# Substitutions in a minibinder against an SH3-like domain

The binder covers a patch of β-strands and an adjoining loop on the SH3-like domain-containing protein from Candidatus Paracaedibacteraceae bacterium 'Lake Konstanz'. This surface mixes hydrophobic and charged side chains along the strands with asparagines in the loop.

Target sequence: MGGHIDAAQPVQAKTAFKGSGLPIPRFVMTKANKVNLRAGPGNNYPTRVVYNRKNIPLMVVAEFDFWRKVKDVDGQEGWIHKTLLSTTTVVWVKTEMASLISDPTSTDAVVLKAEKGVEGEFLKDIKGKYAKIRINNQKGWMLTDDVWGVIPE

Starting binder, 90 residues: NRREDEDAILAEVLSEGYRFARDNIDAEYFSATLPYEMGGTDYVANIQIYRDDDDPNYVIIDILLERRDENGELIAVRTLKVRVARSSLQ

Folding the sequences together gives this model.
């Protein structure tokens, strides 16, 4: 048995709003055809970017009140009101070329190769560095490093 | 450019997808593979039509566009999903 002393952390006396209870980070998607990505958590903050379609996958990295700080696939960050976001399984290939393989643990035969921007569905299963993905009704496994829309384990 | 070519192909494939959905409105599942050539590139469009998992009164027109590379290998380049009320397909 060893003696161990952790460095004391100062107590931060910030108790404001309880969060959503949902994990951070997590993926969400745009729910509307026009969504402002704002510089801060409020309608009084200027818009950095306008998203012009639904179903853009975004990573939530912080929360404040009804606002979510998100990052997009291009690394842009900002705040979006929670009512403009929904849950998602949408993923995008973020690398130049990705392989969907049949099984990373027993066989690794390629089901298909996909270029950047190809969209799939995360089937909520992760094995090591691989996420289970469906593209056009074909299932397989893709490296989490190749997709935007999955939080790696 | 290739992006514009792919947009043009996708528009035509989607039009065919609506036609297939109308013509096969009572089917649980329909699929088709359509060849295209544009700008010196061979393409294959894969159309899958199936009932929406959440509401069977809707169908999904699920499109995958592939190009053939210099080695003859198919590479997925574009995807498009459209959710359509079956009542609208009359």
């Amino acid at each position: 048995m060893g003696g161990h002393i952790d460095a004391a952390q100062p107590v931060q006396a910030k108790t404001a709003f309880k969060g959503s209870g949902l994990p951070i980070p997590r993926f969400v998607m745009t729910k509307a055809n026009k969504v402002n990505l704002r510089a801060g958590p409020g309608n009084n903050y200027p818009t950095r970017v306008v998203y012009n379609r639904k179903n853009i996958p975004l990573m939530v990295v912080a929360e404040f009140d009804f606002w979510r700080k998100v990052k997009d696939v291009d690394g842009q960050e900002g705040w979006i009101h929670k009512t403009l976001l929904s849950t998602t399984t949408v993923v995008w290939v973020k690398t130049e070329m990705a392989s969907l393989i049949s099984d990373p643990t027993s066989t690794d035969a390629v089901v298909l190769k996909a270029e950047k921007g190809v969209e799939g569905e995360f089937l909520k299963d992760i094995k090591g560095k691989y996420a289970k993905i469906r593209i056009n009704n074909q299932k397989g496994w893709m490296l989490t490093d190749d997709v935007w829309g999955v939080i790696p384990e | 450019n290739r992006r514009e070519d792919e947009d043009a192909i996708l528009a035509e494939v989607l039009s065919e997808g609506y036609r297939f959905a109308r013509d096969n409105i009572d089917a649980e599942y329909f699929s088709a593979t359509l060849p295209y050539e544009m700008g010196g590139t061979d393409y294959v469009a894969n159309i899958q039509i199936y009932r929406d998992d959440d509401d069977p009164n809707y169908v999904i027109i699920d499109i995958l566009l592939e190009r053939r590379d210099e080695n003859g290998e198919l590479i997925a380049v574009r995807t498009l999903k459209v959710r359509v009320a079956r009542s609208s397909l009359q």

All structures and binding outcomes here are computed, and none is measured.

In the starting model, the binder's fourth strand lies along the target, with binder A76 forming backbone hydrogen bonds to target K113 and E115. On the same binder strand, E73 forms a salt bridge with target K113, I75 rests against target M97, K113 and E115, V77 touches target E115, and T79 hydrogen-bonds to the backbone of target E119. Binder R2 and R67 both form salt bridges with target E115, while binder D62 and L64 meet target N136.

Each mutant is made from the best design so far, called the incumbent, and compared with it. All substitutions are in the binder.

## Mutant 1: A76G

When A76G is modeled, the complex is strongly destabilized. Besides pairing through its backbone, the alanine sits against target A114, whereas the glycine mutant has no reliable placement on the target. Removing the methyl group probably costs packing and loosens the strand where its backbone needs to line up. The starting design remains the incumbent.

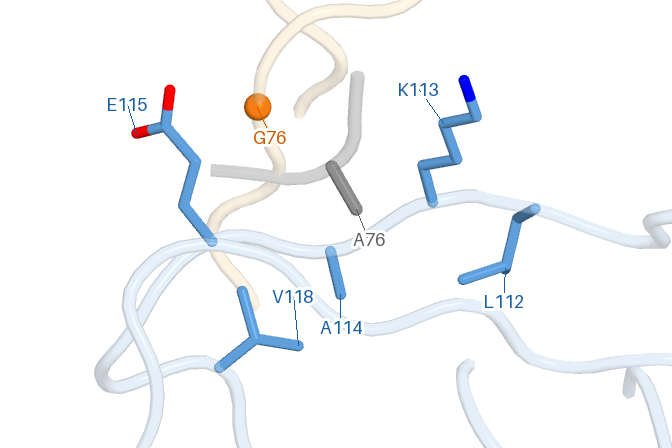
A76G laid onto the earlier design's pose, with the old side chain in gray, the new residue in orange and target L112, K113, A114, E115 and V118 in blue. Throughout, dashed lines are the polar contacts of just the one model drawn; the description keeps to bonds found in a majority of the models.

## Mutant 2: A76F

A76F is predicted to render the binder far less potent at binding the target than the incumbent. Alanine fits against target A114 while the backbones pair, but phenylalanine yields no trustworthy bound structure. The ring may be too bulky to let the strands approach each other. Alanine stays.

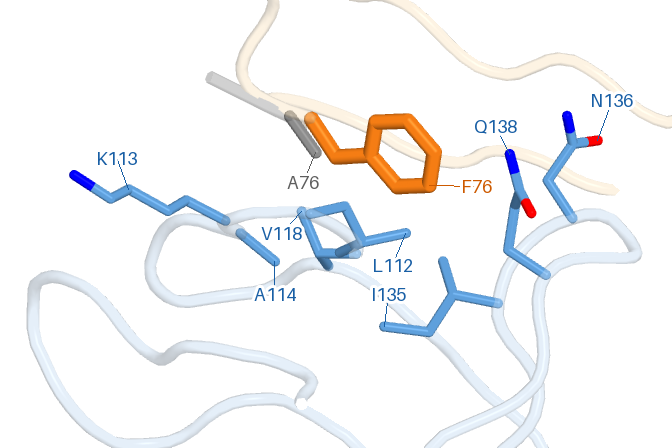
A76F with nearby target residues, including L112, A114, V118 and I135.

## Mutant 3: A76L

Scoring A76L suggests much poorer predicted binding. Leucine keeps the backbone bonds to target K113 and E115 and extends the packing from A114 to L112 and V118. Elsewhere, binder T79 loses its bond to target E119 and touches N136, the backbone bond to target N136 passes from binder D62 to I63, and binder E6 comes near the like-charged target E115.

The larger side chain seems to shift the surrounding interface, at a cost that its added hydrophobic contact does not repay. It is not kept.

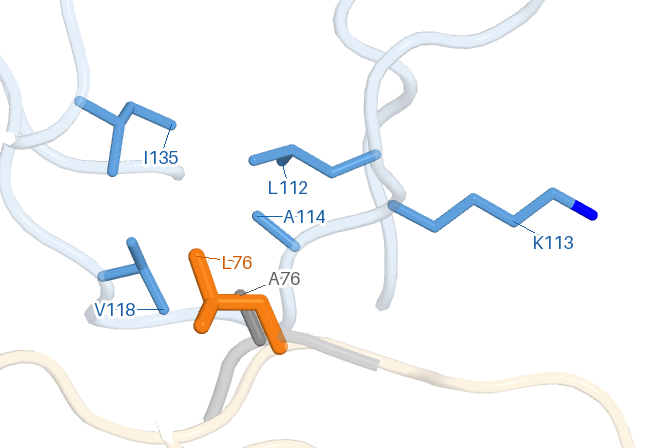
A76L with target L112, K113, A114, V118 and I135.

## Mutant 4: D53P

Note: D53P is expected to strengthen the complex. Neither residue makes a steady target contact from this loop position, although Q48, on the binder's second strand, now leans on target N137. Proline restricts the backbone and may stiffen the loop, but the contacts give no direct explanation. This mutant becomes the incumbent.

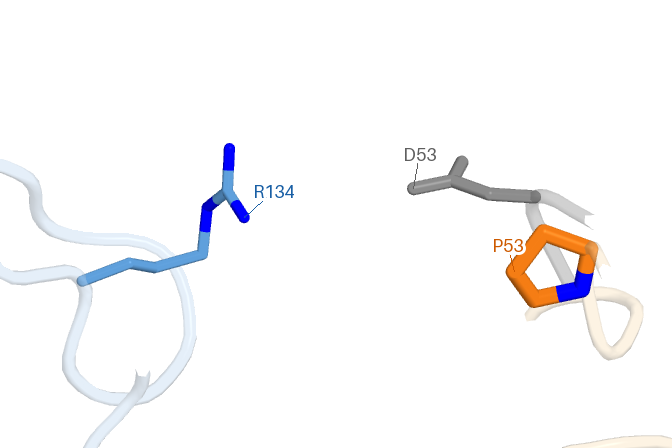
D53P with target R134.

## Mutant 5: A76G

After A76G, now in the D53P background, the binder is predicted to show a large loss in affinity. Alanine's backbone pairing and contact with target A114 again give way to an uncertain placement. The loop proline does not compensate, and the incumbent stands.

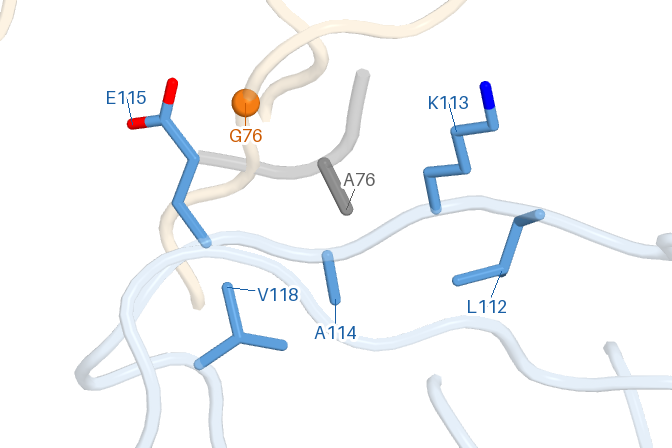
A76G laid onto the earlier design's pose, with target L112, K113, A114, E115 and V118.

## Mutant 6: S88D

When S88D is modeled, the complex is stabilized. This position lies in a loop near the binder's C-terminus, where neither serine nor aspartate engages the target. The only contact change is a lost hydrogen bond between binder Q48 and target N136, which does not explain the gain. D53P+S88D becomes the incumbent.

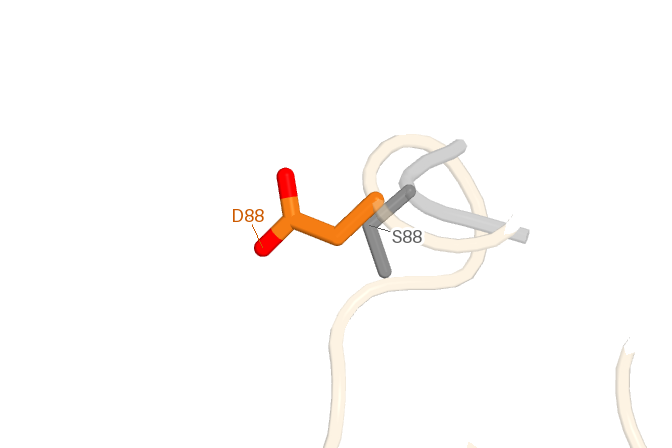
S88D, with no target residue close enough to be drawn.

## Mutant 7: R67E

R67E is predicted to render the binder far less potent at binding the target. The arginine, on the third strand, forms a salt bridge with target E115, and with glutamate the binding arrangement becomes uncertain. Reversing the charge probably turns an attraction into a repulsion. Arginine is retained.

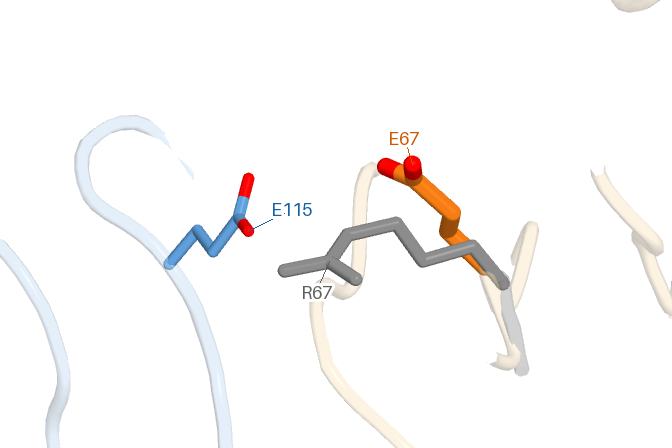
R67E laid onto the earlier design's pose, with target E115.

## Mutant 8: V59K

Scoring V59K suggests essentially unchanged predicted binding. This position is also on the third strand, but neither valine nor lysine has a lasting contact with the target. That may be why the added charge is tolerated. The substitution is not carried forward.

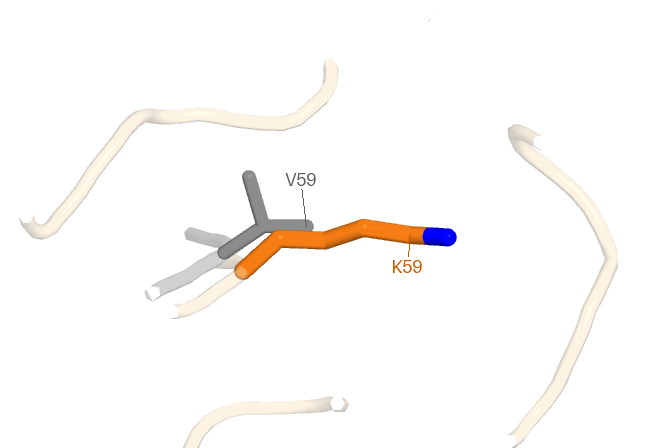
V59K, with no target residue close enough to be drawn.

## Mutant 9: A76G

Note: A76G, this time on top of D53P+S88D, is expected to weaken the complex greatly. The incumbent's alanine still pairs with target K113 and E115 and touches A114, while the glycine mutant cannot be placed with confidence. Even together, the loop substitutions do not offset the loss of alanine, so the incumbent stays.

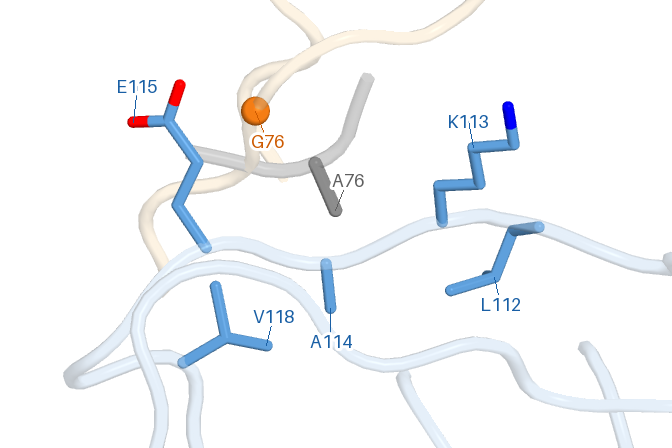
A76G laid onto the earlier design's pose, with target L112, K113, A114, E115 and V118.

## Mutant 10: E66L

After E66L, the binder is predicted to show about the same affinity as the incumbent. The glutamate, on the third strand, has no steady target contact. Leucine just grazes target L112, and binder A76 also gains contact with that residue. So glancing a touch probably buries too little surface to matter, and E66 stays.

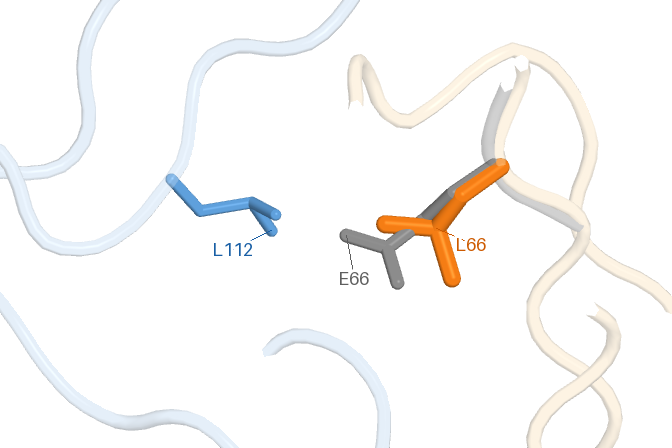
E66L with target L112.

## Mutant 11: V77N

When V77N is modeled, the complex is strongly destabilized. Valine lies against target E115, right beside the backbone pairing at binder A76, and asparagine leaves no dependable bound structure. Valine is β-branched and favors strands, while asparagine is polar and a poorer strand former, so both packing and strand shape may suffer. Valine is kept.

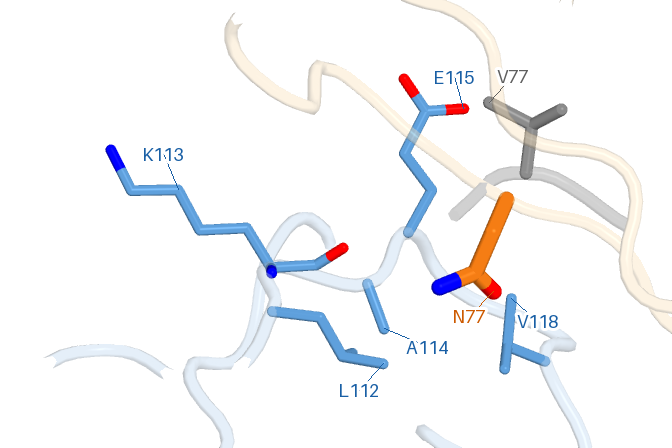
V77N laid onto the earlier design's pose, with target L112, K113, A114, E115 and V118.

## Mutant 12: F20Y

F20Y is predicted to leave the binder about as potent at binding the target as the incumbent. Neither ring engages the target from this site in the first helix. Binder Q48 regains its hydrogen bond to target N136 without evident benefit, and the incumbent is unchanged.

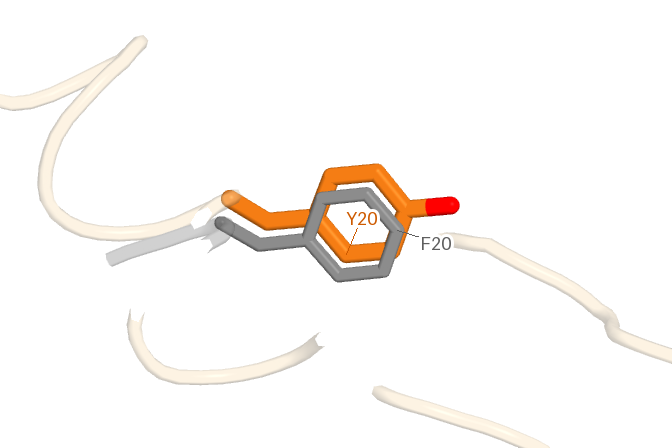
F20Y, with no target residue close enough to be drawn.

## Mutant 13: N71S

Scoring N71S suggests that predicted binding stays about the same. One small polar loop residue replaces another, and neither holds a target contact. Binder Q48 both hydrogen-bonds to and rests against target N136 here, which again appears to count for little. N71 is retained.

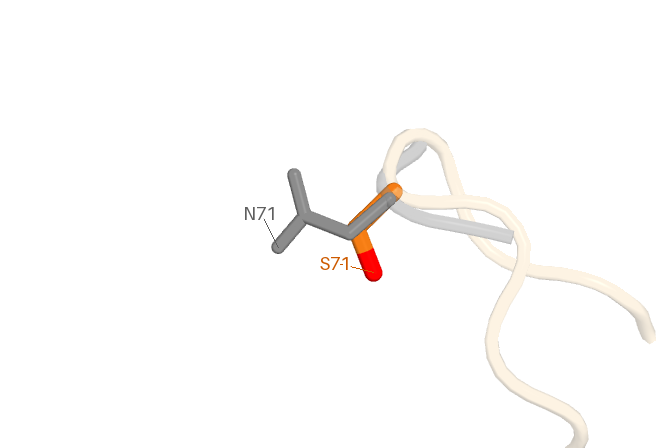
N71S, with no target residue close enough to be drawn.

## Mutant 14: E37T

Note: E37T is expected to leave the complex essentially unchanged. The position is on the binder's first strand and has no steady target contact before or after. Threonine generally suits strands, but that preference brings no apparent advantage here. The substitution is set aside.

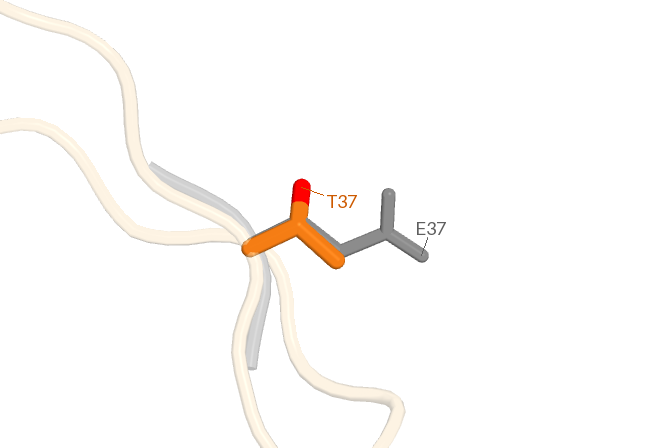
E37T, with no target residue close enough to be drawn.

## Mutant 15: R2V

After R2V, the binder is predicted to show a large loss in affinity relative to the incumbent. Arginine reaches from the first helix to form a salt bridge with target E115, and the valine mutant has no reliable docked position. A short, uncharged side chain cannot make that bridge, and binder R67 apparently does not suffice alone. R2 stays.

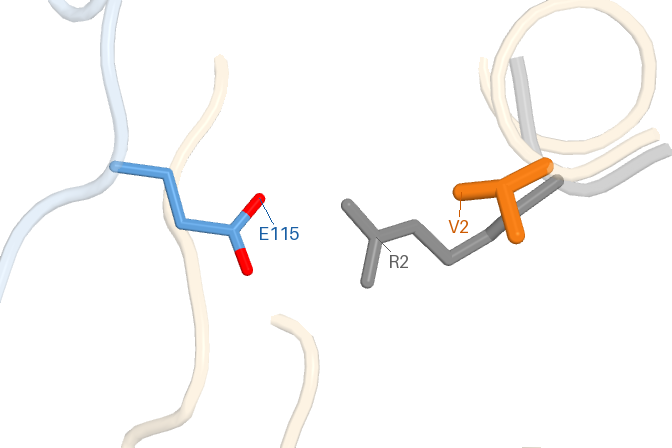
R2V laid onto the earlier design's pose, with target E115.

## Mutant 16: A76E

When A76E is modeled, the complex is strongly destabilized. Alanine's backbone pairing and fit against target A114 give way to an uncertain arrangement. Like leucine and phenylalanine, glutamate is probably too large, and it would also bring a charge near hydrophobic target L112 and V118. Alanine is retained.

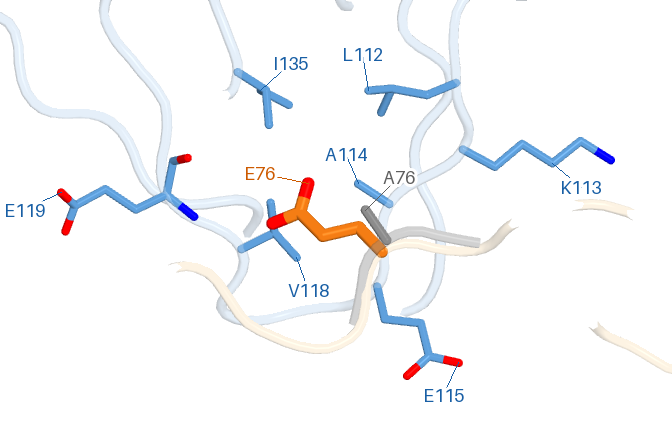
A76E laid onto the earlier design's pose, with target residues including L112, A114, E115, V118 and I135.

## Mutant 17: L64V

L64V is predicted to render the binder less potent at binding the target. From the third strand, leucine touches target I135 and N136, whereas valine reaches only N136. The lost hydrophobic contact is the likely cost, and a new contact between binder A76 and target L112 does not make up for it. Leucine stays.

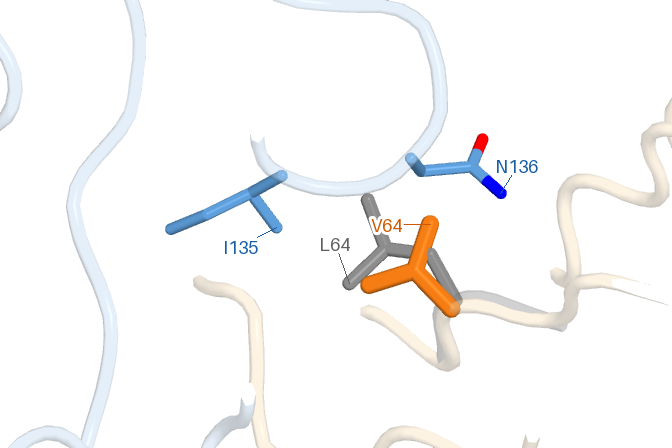
L64V with target I135 and N136.

## Mutant 18: G39N

Scoring G39N suggests roughly unchanged predicted binding. Neither glycine nor asparagine contacts the target steadily from this loop. The hydrogen bond from binder Q48 to target N136 reappears, once more without a gain, and the incumbent stands.

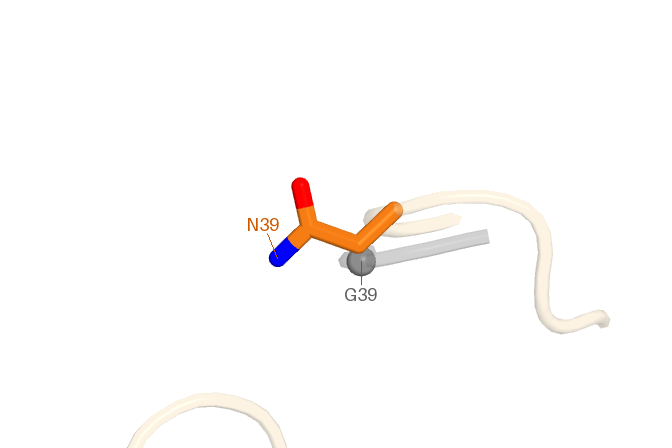
G39N, with no target residue close enough to be drawn.

## The resulting design: D53P+S88D

The best design overall is mutant 6, carrying D53P+S88D. It is predicted to bind far better than the starting design, and its interface is modeled with confidence.

Final sequence: NRREDEDAILAEVLSEGYRFARDNIDAEYFSATLPYEMGGTDYVANIQIYRDPDDPNYVIIDILLERRDENGELIAVRTLKVRVARSDLQ

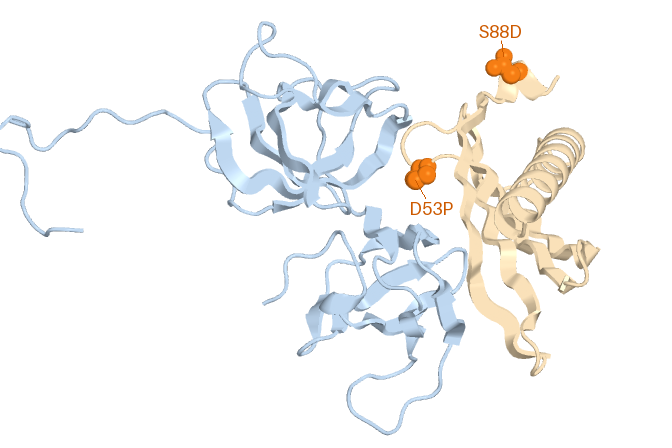
The whole final complex, with the target in pale blue, the binder in pale orange and the side chains changed by D53P+S88D as orange spheres.

## What this target wants from a binder

The predictions favor a binder strand that pairs closely with the backbone of target K113 and E115. Alanine suits binder position 76, apparently by supplying a little packing without crowding: glycine, leucine, phenylalanine and glutamate all fare far worse. At binder position 77, hydrophobic, strand-forming valine is strongly preferred to asparagine.

Around target E115, the predictions favor long, positively charged side chains at both binder positions 2 and 67, so removing or reversing those charges is best avoided. Binder position 64 is better served by a hydrophobic side chain long enough to reach target I135, as leucine does. Binder I75, D62 and T79 add packing and hydrogen bonds, though no mutant tests them.

Extra contact alone is a poor guide, since neither brushing target L112 nor bonding binder Q48 to target N136 comes with a predicted gain. The gains come from proline at binder position 53 and aspartate at 88, both in loops without steady target contact, for reasons the contacts leave open. The predictions therefore favor preserving the paired strand, both arginines and L64, while exploring the binder's loops for improvement.